A helical minibinder on an acidic face of a TetR family regulator

The surface covered by this binder is a stretch of helices and loops on a TetR family transcriptional regulator from Micrococcales. It is rich in aspartate and glutamate, with proline, leucine and aromatic side chains lying among the charges. The binder is a 68-residue miniprotein of three helices. All structures and binding outcomes here are predictions from a model, and none has been measured.

Target sequence: MGRPSVKAERREQILAATARCVARVGLAGLTLEKVSAESGMSRGHIRHYVGNREDLVLALVQWEIGKDDELAGAENEPDSVPTMLDYLYGAPFSAPTDDNSVILELLNAARTNDDIRGAMLDGYTALRREIHAVLVANYPDADTDELWKRAYALLALAIGNAAMSDLDPATNFDAIVRQNGERLLEH

Starting binder: GRQQGALFPLIRVIYGAKTAAKAKEWREKFRRYFEREGFLDPIIEEIFEAQMARLDEKIRELEEEERR

Modelled complex:
């Protein structure tokens, strides 16, 4: 895997700028003009590399949920339960970052846009599968269907904590929800 | 985005690295990854630096174990 193509680099630049715009003005306030100002690229270049506003929003969903191959080697062993819990119930997941603000905007938009809803559901299902794989590896005697249900509960708790953390950033609830995530894994 | 998503592999290295040499290799790789374009979100920068401090502590632990 070498250097990304110019096209891939331009798409990344546009999508990073789009995320900053959405975090600042919301999804409803997003325009190609604002992305142009934020990215330093003309509206014509944005249309060339990504497309219209609808294309931009769908690309943003993929950009927010996608993985980066550059760091793939860090994932070559099954996660421990502490690794998973530290990610789900720690600052990397819950902090009020621009990316987390964008996720909340996209979740709201999914209620009235089937393409956004499908993409977001695919992303959360993939994350639930990752959680489930960790649980299956660490609890080999447990019922796998039960672990699938617990994976949903763990994910729902993490998403809820992230949303609540955005609402009250002065209060850190991560320790409380981590403790309850641990309780979700008890028999 | 890419920068926030990259924090997850960093946590995996903190918990899962088995040798000081491998952990140091990943520390350099994460440093280069984030320095390539600079931090776009100061909250991500704060989290990254906190996690890198944890990785440094893990490296010190591994080095101590390897001296025994």
């Amino acid at each position: 895997m070498g250097r990304p193509s110019v096209k891939a680099e331009r798409r990344e630049q546009i999508l990073a700028a789009t995320a900053r715009c959405v975090a600042r003005v919301g999804l409803a306030g997003l325009t190609l003009e604002k992305v142009s100002a934020e990215s330093g690229m003309s509206r014509g270049h944005i249309r060339h590399y990504v497309g219209n506003r609808e294309d931009l929003v769908l690309a943003l969903v993929q950009w927010e949920i996608g993985k980066d191959d550059e760091l793939a080697g860090a994932e070559n062993e099954p996660d421990s339960v502490p690794t998973m819990l530290d990610y789900l119930y720690g600052a990397p997941f819950s902090a009020p970052t621009d990316d987390n603000s964008v996720i909340l905007e996209l979740l709201n938009a999914a209620r009235t846009n089937d393409d956004i809803r499908g993409a977001m559901l695919d992303g959360y299902t993939a994350l639930r599968r990752e959680i489930h794989a960790v649980l299956v590896a660490n609890y080999p005697d447990a019922d796998t269907d039960e672990l699938w249900k617990r994976a949903y509960a763990l994910l729902a708790l993490a998403i809820g904590n992230a949303a609540m953390s955005d609402l009250d950033p002065a209060t850190n609830f991560d320790a409380i929800v981590r403790q309850n995530g641990e309780r979700l894994l008890e028999h | 985005g890419r920068q926030q998503g990259a924090l997850f592999p960093l946590i995996r290295v903190i918990y899962g690295a088995k040798t000081a040499a491998k952990a140091k290799e990943w520390r350099e790789k994460f440093r280069r990854y984030f320095e390539r374009e600079g931090f776009l979100d100061p909250i991500i920068e704060e989290i990254f630096e906190a996690q890198m401090a944890r990785l440094d502590e893990k490296i010190r632990e591994l080095e101590e174990e390897e001296r025994r």

Each candidate is made from the current lead, initially the starting binder, and is compared with it.

The first candidate, L40D/R54K, ranks about level with the lead. Leu40, in a binder loop, only grazes the target's Ala16 and Arg20, whereas aspartate forms a salt bridge with Arg20. In the third helix, Lys54 fails to keep the arginine's salt bridge to target Asp86, and binder Arg2 loses its bridge to target Asp68. Gain and losses may offset each other, and neither mutation is kept.

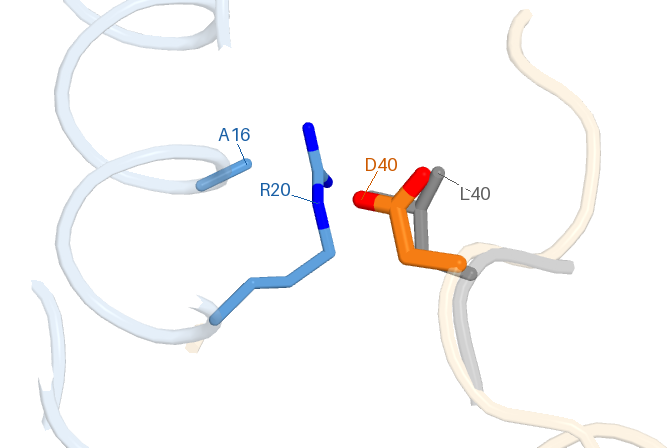
L40D beside target Ala16 and Arg20, with the old side chain in gray, the new one in orange and target residues in blue. In every panel, a dashed line is a polar contact in that particular model; the description keeps to bonds found in a majority of the models.

With G16S, predicted binding is stronger. Gly16, at the end of the binder's first helix, lightly brushes target Glu77, and serine makes no lasting contact. The gains lie elsewhere, in backbone hydrogen bonds from binder Arg2 to target Glu64 and Asp99, and from binder Gln3 to Asp99. Serine is less flexible than glycine and may steady the helix, though local contacts do not explain the result. This becomes the current lead.

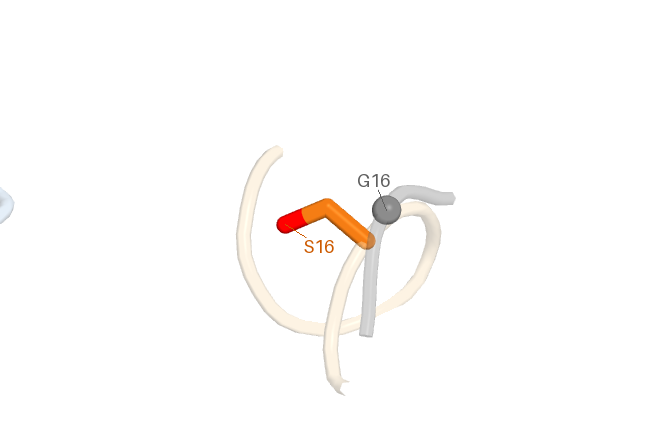
G16S, with no target residue near enough to be drawn.

I11V/K29Q is expected to be a much weaker binder. Ile11, in the first helix, rests against the target's Thr83, Asp86, Tyr87 and Pro92, while Lys29, in the second, hardly reaches target Glu70. The mutant sits differently, with Val11 against target Glu12 and Trp63 and Gln29 against target Ala91. Shortening a well-surrounded side chain could loosen the original fit, but the two mutations cannot be separated. Both are discarded.

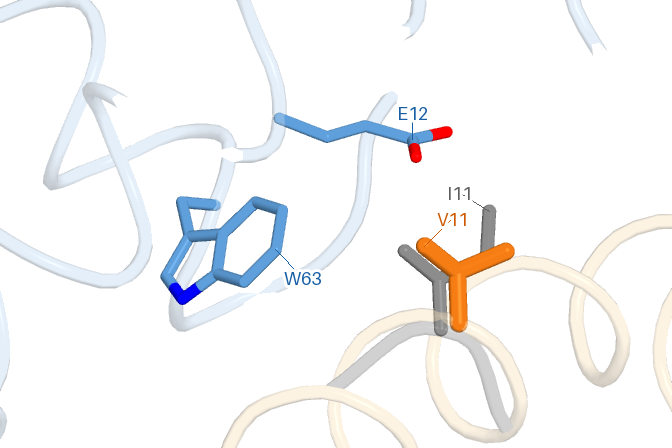
I11V with target Glu12 and Trp63, the old binder overlaid on the new pose.

L7K is predicted to destabilize the complex severely. Leu7, in the first helix, lies against the ring of target Pro92, and with lysine there the model cannot place the binder reliably. The likely cause is a charged group forced into a nonpolar contact, a cost that the target's overall acidity does not appear to repay. Leucine stays.

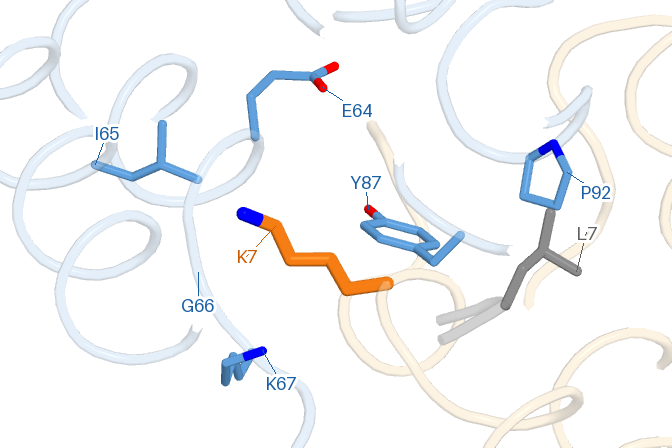
L7K overlaid on the earlier design's pose, with target residues including Glu64, Lys67, Tyr87 and Pro92.

For I43M/Q51E, both in the third helix, predicted binding is essentially unchanged. Methionine covers the target's Pro96 and Thr97 as isoleucine does, and residue 51 skims target Pro92 in either form. Some hydrogen bonds pass from binder Arg2 to Gly1, with no evident net effect. The lead stands.

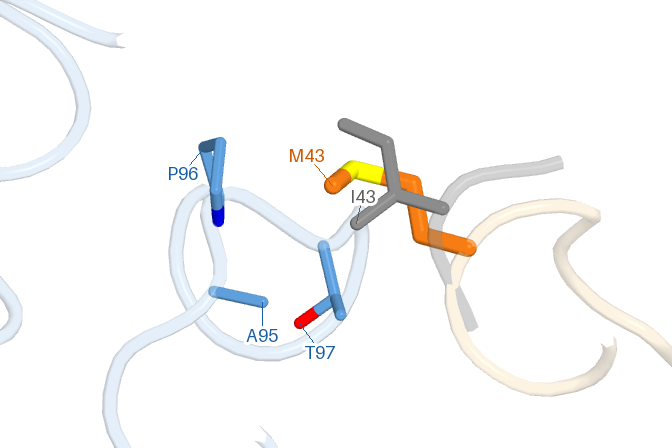
I43M beside target Ala95, Pro96 and Thr97.

The Q3E candidate ranks lower. Gln3, near the start of the first helix, makes a backbone hydrogen bond to target Asp99. Glutamate loses that bond and sets a negative charge close to the aspartate. Repulsion plausibly disturbs the seating of this end of the helix, and the mutation is dropped.

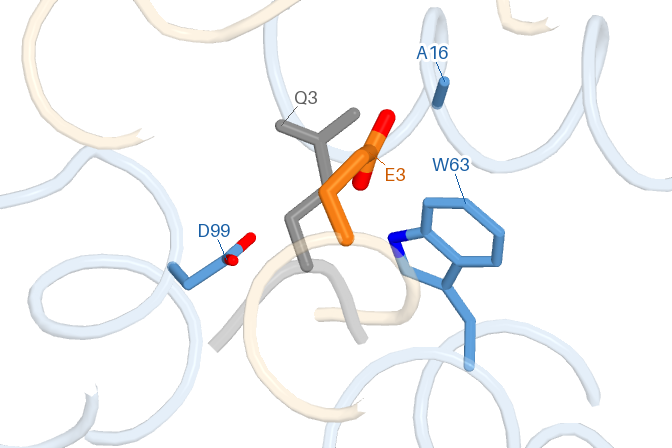
Q3E with target Ala16, Trp63 and Asp99.

I11F/R54K is predicted to destabilize the complex strongly. Phe11 still meets the target's Asp86 and Pro92 but gives up isoleucine's contacts with Thr83 and Tyr87, and Lys54 again lacks the bridge to Asp86. Binder residues 2 to 4 also lose backbone hydrogen bonds to target Asp99. Since R54K appeared earlier in a neutral pair, suspicion falls on a ring that fits poorly at position 11, although it is not tested alone. Neither mutation is retained.

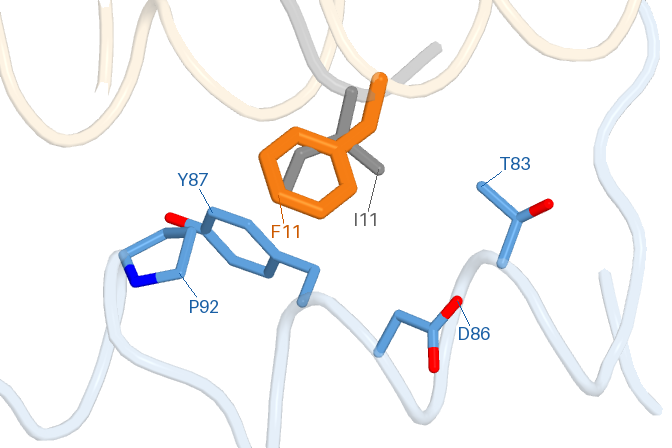
I11F among target Thr83, Asp86, Tyr87 and Pro92.

R2Y/Y15R ranks far lower, and the model finds no dependable arrangement of the two chains. In the lead, binder Arg2 bridges the target's Glu12 and Asp68 and leans on Trp63. Further along the first helix, Tyr15 covers target Pro82 and Thr83 and hydrogen-bonds to Asp86. The pair removes a charge from one site and a ring from the other, and either loss could be responsible. The lead is unchanged.

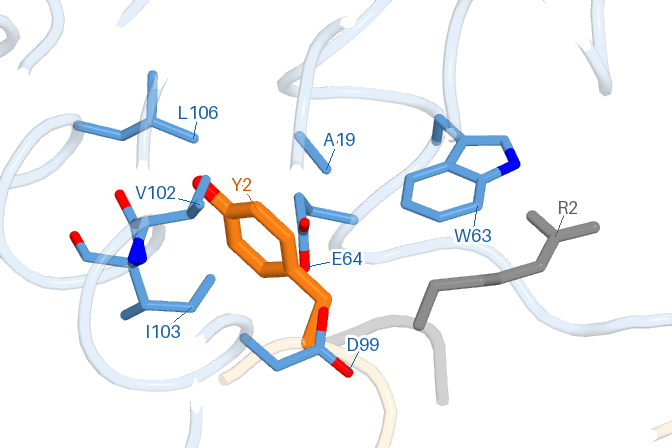
R2Y overlaid on the earlier design's pose, with target residues including Trp63, Glu64 and Asp99.

With Y15I alone, predicted binding is much weaker. Isoleucine still touches the target's Pro82, Thr83 and Asp86, but has no hydroxyl to hydrogen-bond with Asp86. Nonpolar contact is apparently not enough here. The site seems to favor tyrosine's broad ring and polar tip together, a combination that the earlier arginine also lacks. Tyr15 remains.

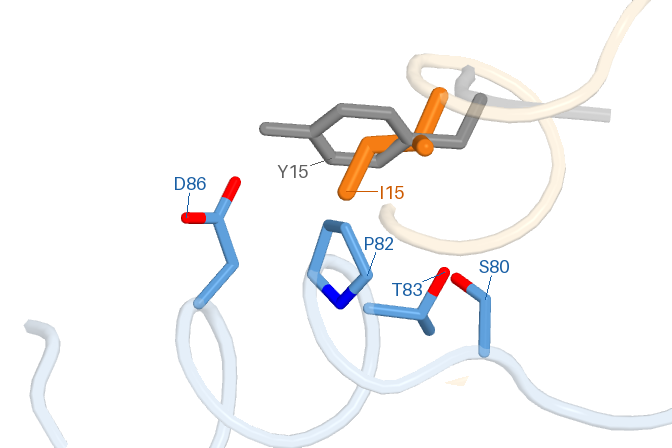
Y15I beside target Ser80, Pro82, Thr83 and Asp86.

Q4T/P9L, both in the first helix, is expected to be a weaker binder. Gln4 hydrogen-bonds to the backbone of the target's Pro92 and Phe93, and to Thr97. The shorter threonine loses these bonds and gains one to target Asp99. Leu9 touches target Leu71 just as proline does. The lost bonds may matter, but so may replacing a rigid proline, and the pair is set aside.

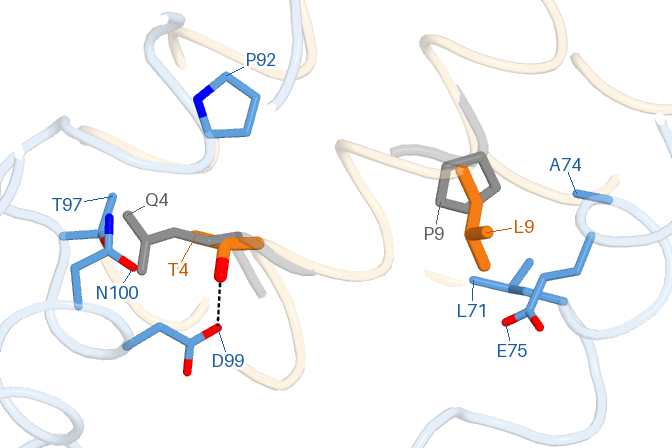
Q4T/P9L with target residues including Leu71, Pro92, Thr97 and Asp99.

F8Y/I43R is predicted to stabilize the complex. In the first helix, Tyr8 preserves phenylalanine's contacts with the target's Asp79, Thr83 and Tyr87, adds a hydrogen bond to Asp79, and reaches Met84 and Leu127. Arg43 still lies along target Pro96 and Thr97 and now hydrogen-bonds to the Pro96 backbone. Each mutation adds a polar bond while keeping existing contacts, so either or both may explain the gain. Both enter the current lead.

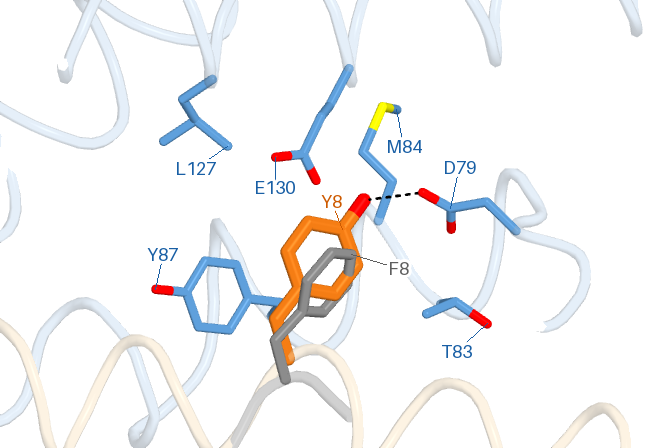
F8Y with target Asp79, Thr83, Met84, Tyr87, Leu127 and Glu130.

Predicted binding is weaker for A21E/W26Y, both in the second helix. Residue 21 stays clear of the target in either form. Trp26 spreads over the target loop at Gly73, Ala74 and Glu77, whereas the smaller tyrosine only skims Gly73 and Ala74. Reduced coverage is the more visible explanation, though an indirect effect of Glu21 cannot be excluded. The pair is not carried forward.

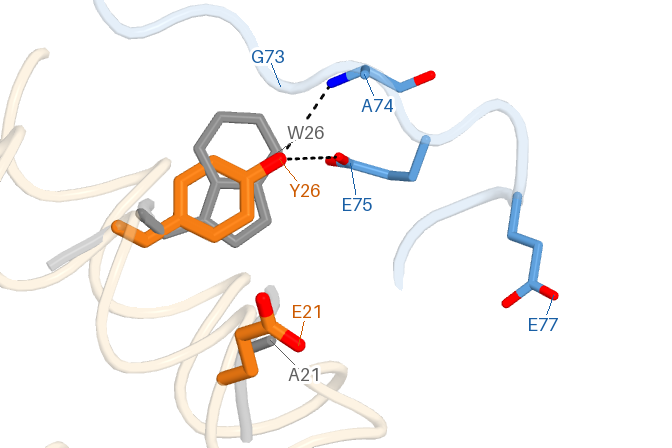
A21E/W26Y with target Gly73, Ala74, Glu75 and Glu77.

P9R ranks far below the lead. Binder Pro9 at this stage nestles against the target's Ala74 and Glu75. Arginine keeps the Ala74 contact and gains a salt bridge to target Glu130, but also approaches the like charge of target Lys67. Binder Arg2 and Gln4 lose hydrogen bonds as well. Together with the earlier leucine variant, this suggests that a compact proline helps seat the helix, and it is retained.

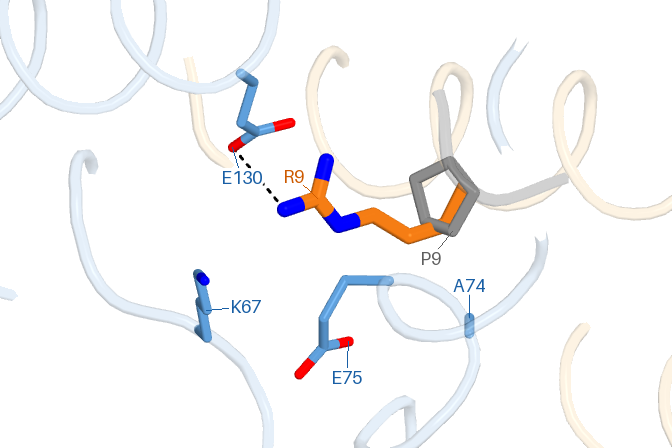
P9R among target Lys67, Ala74, Glu75 and Glu130.

I44S/I47V is expected to be a stronger binder. Both third-helix residues shrink yet keep their partners, Ser44 against target Thr97 and Val47 against target Ala91 and Pro92. Binder Pro9 and Trp26 regain contact with target Leu71, while binder Gln4 settles against target Phe93 and gives up hydrogen bonds to Pro92 and Thr97. Less bulk may let the helices sit more comfortably, though these mixed changes offer no clear explanation. The pair joins the current lead.

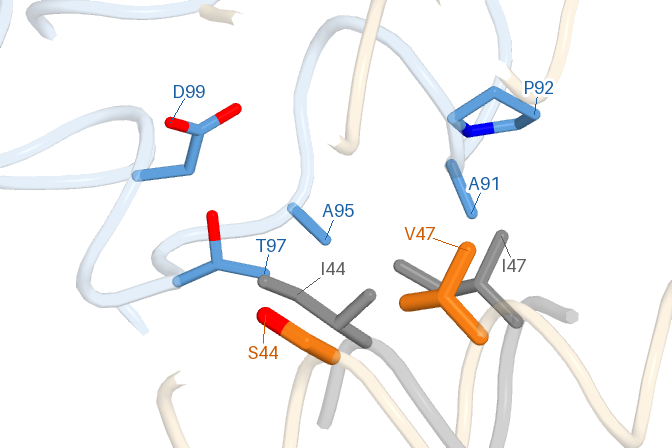
I44S/I47V with target Ala91, Pro92, Ala95, Thr97 and Asp99.

Q3L/L7I ranks lower. Leu3 loses glutamine's backbone hydrogen bond to target Asp99 and scarcely meets that residue, and binder Arg2 loses its hydrogen bonds to target Glu64. Ile7 keeps the contact with target Pro92 and adds Tyr87. The loss at position 3 echoes Q3E, but the branched isoleucine may also contribute. Neither is adopted.

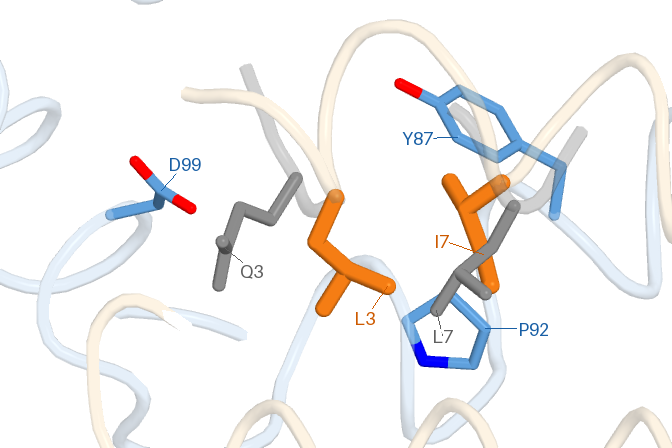
Q3L/L7I with target Tyr87, Pro92 and Asp99.

L7M/S44T is predicted to leave the complex about as stable as before. Methionine takes over leucine's contact with target Pro92, and Thr44 touches target Thr97 more lightly than serine does. Unlike lysine, an uncharged, flexible side chain appears to be tolerated at position 7. The lead is kept.

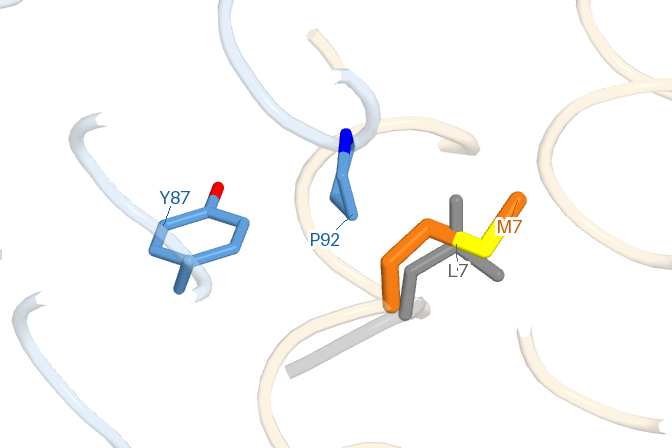
L7M beside target Tyr87 and Pro92.

The best design overall carries F8Y/G16S/I43R/I44S/I47V. It is expected to be a much stronger binder than the starting design, and its interface is modelled with confidence.

Final binder: GRQQGALYPLIRVIYSAKTAAKAKEWREKFRRYFEREGFLDPRSEEVFEAQMARLDEKIRELEEEERR

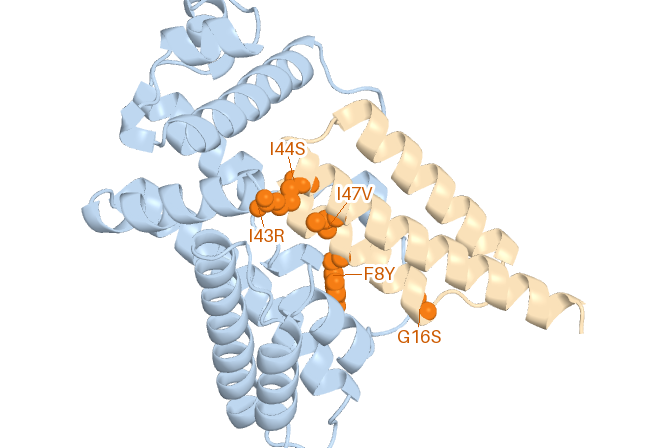
The final complex, with the target in pale blue, the binder in pale orange and side chains that differ from the start as orange spheres.

The predictions favor a binder whose first helix carries most of the interface. At its start, Arg2 pairs with the target's Glu12 and Asp68, and glutamines at 3 and 4 hold backbone hydrogen bonds to target Asp99. Position 7 suits leucine or methionine against target Pro92, position 9 proline, and position 11 isoleucine beside target Thr83. Tyrosines at 8 and 15 combine ring contact with hydrogen bonds to target Asp79 and Asp86, respectively.

In the second helix, the favored design keeps a large aromatic residue, Trp26, over the target's Leu71 and Gly73. In the third, it has arginine at 43 along target Pro96 and smaller side chains at 44 and 47, although these arrived in paired mutations. Binder Arg12, Lys18, Arg36 and Arg54 add salt bridges to the target's Asp79, Glu77, Glu70 and Asp86.

The predictions disfavor an acid at position 3, lysine at 7, arginine at 9 and the loss of tyrosine at 15. With less certainty, they also disfavor resizing Ile11 or shrinking Trp26. Acidic as this surface is, positive charge appears useful only where it finds a partner without displacing a close nonpolar fit.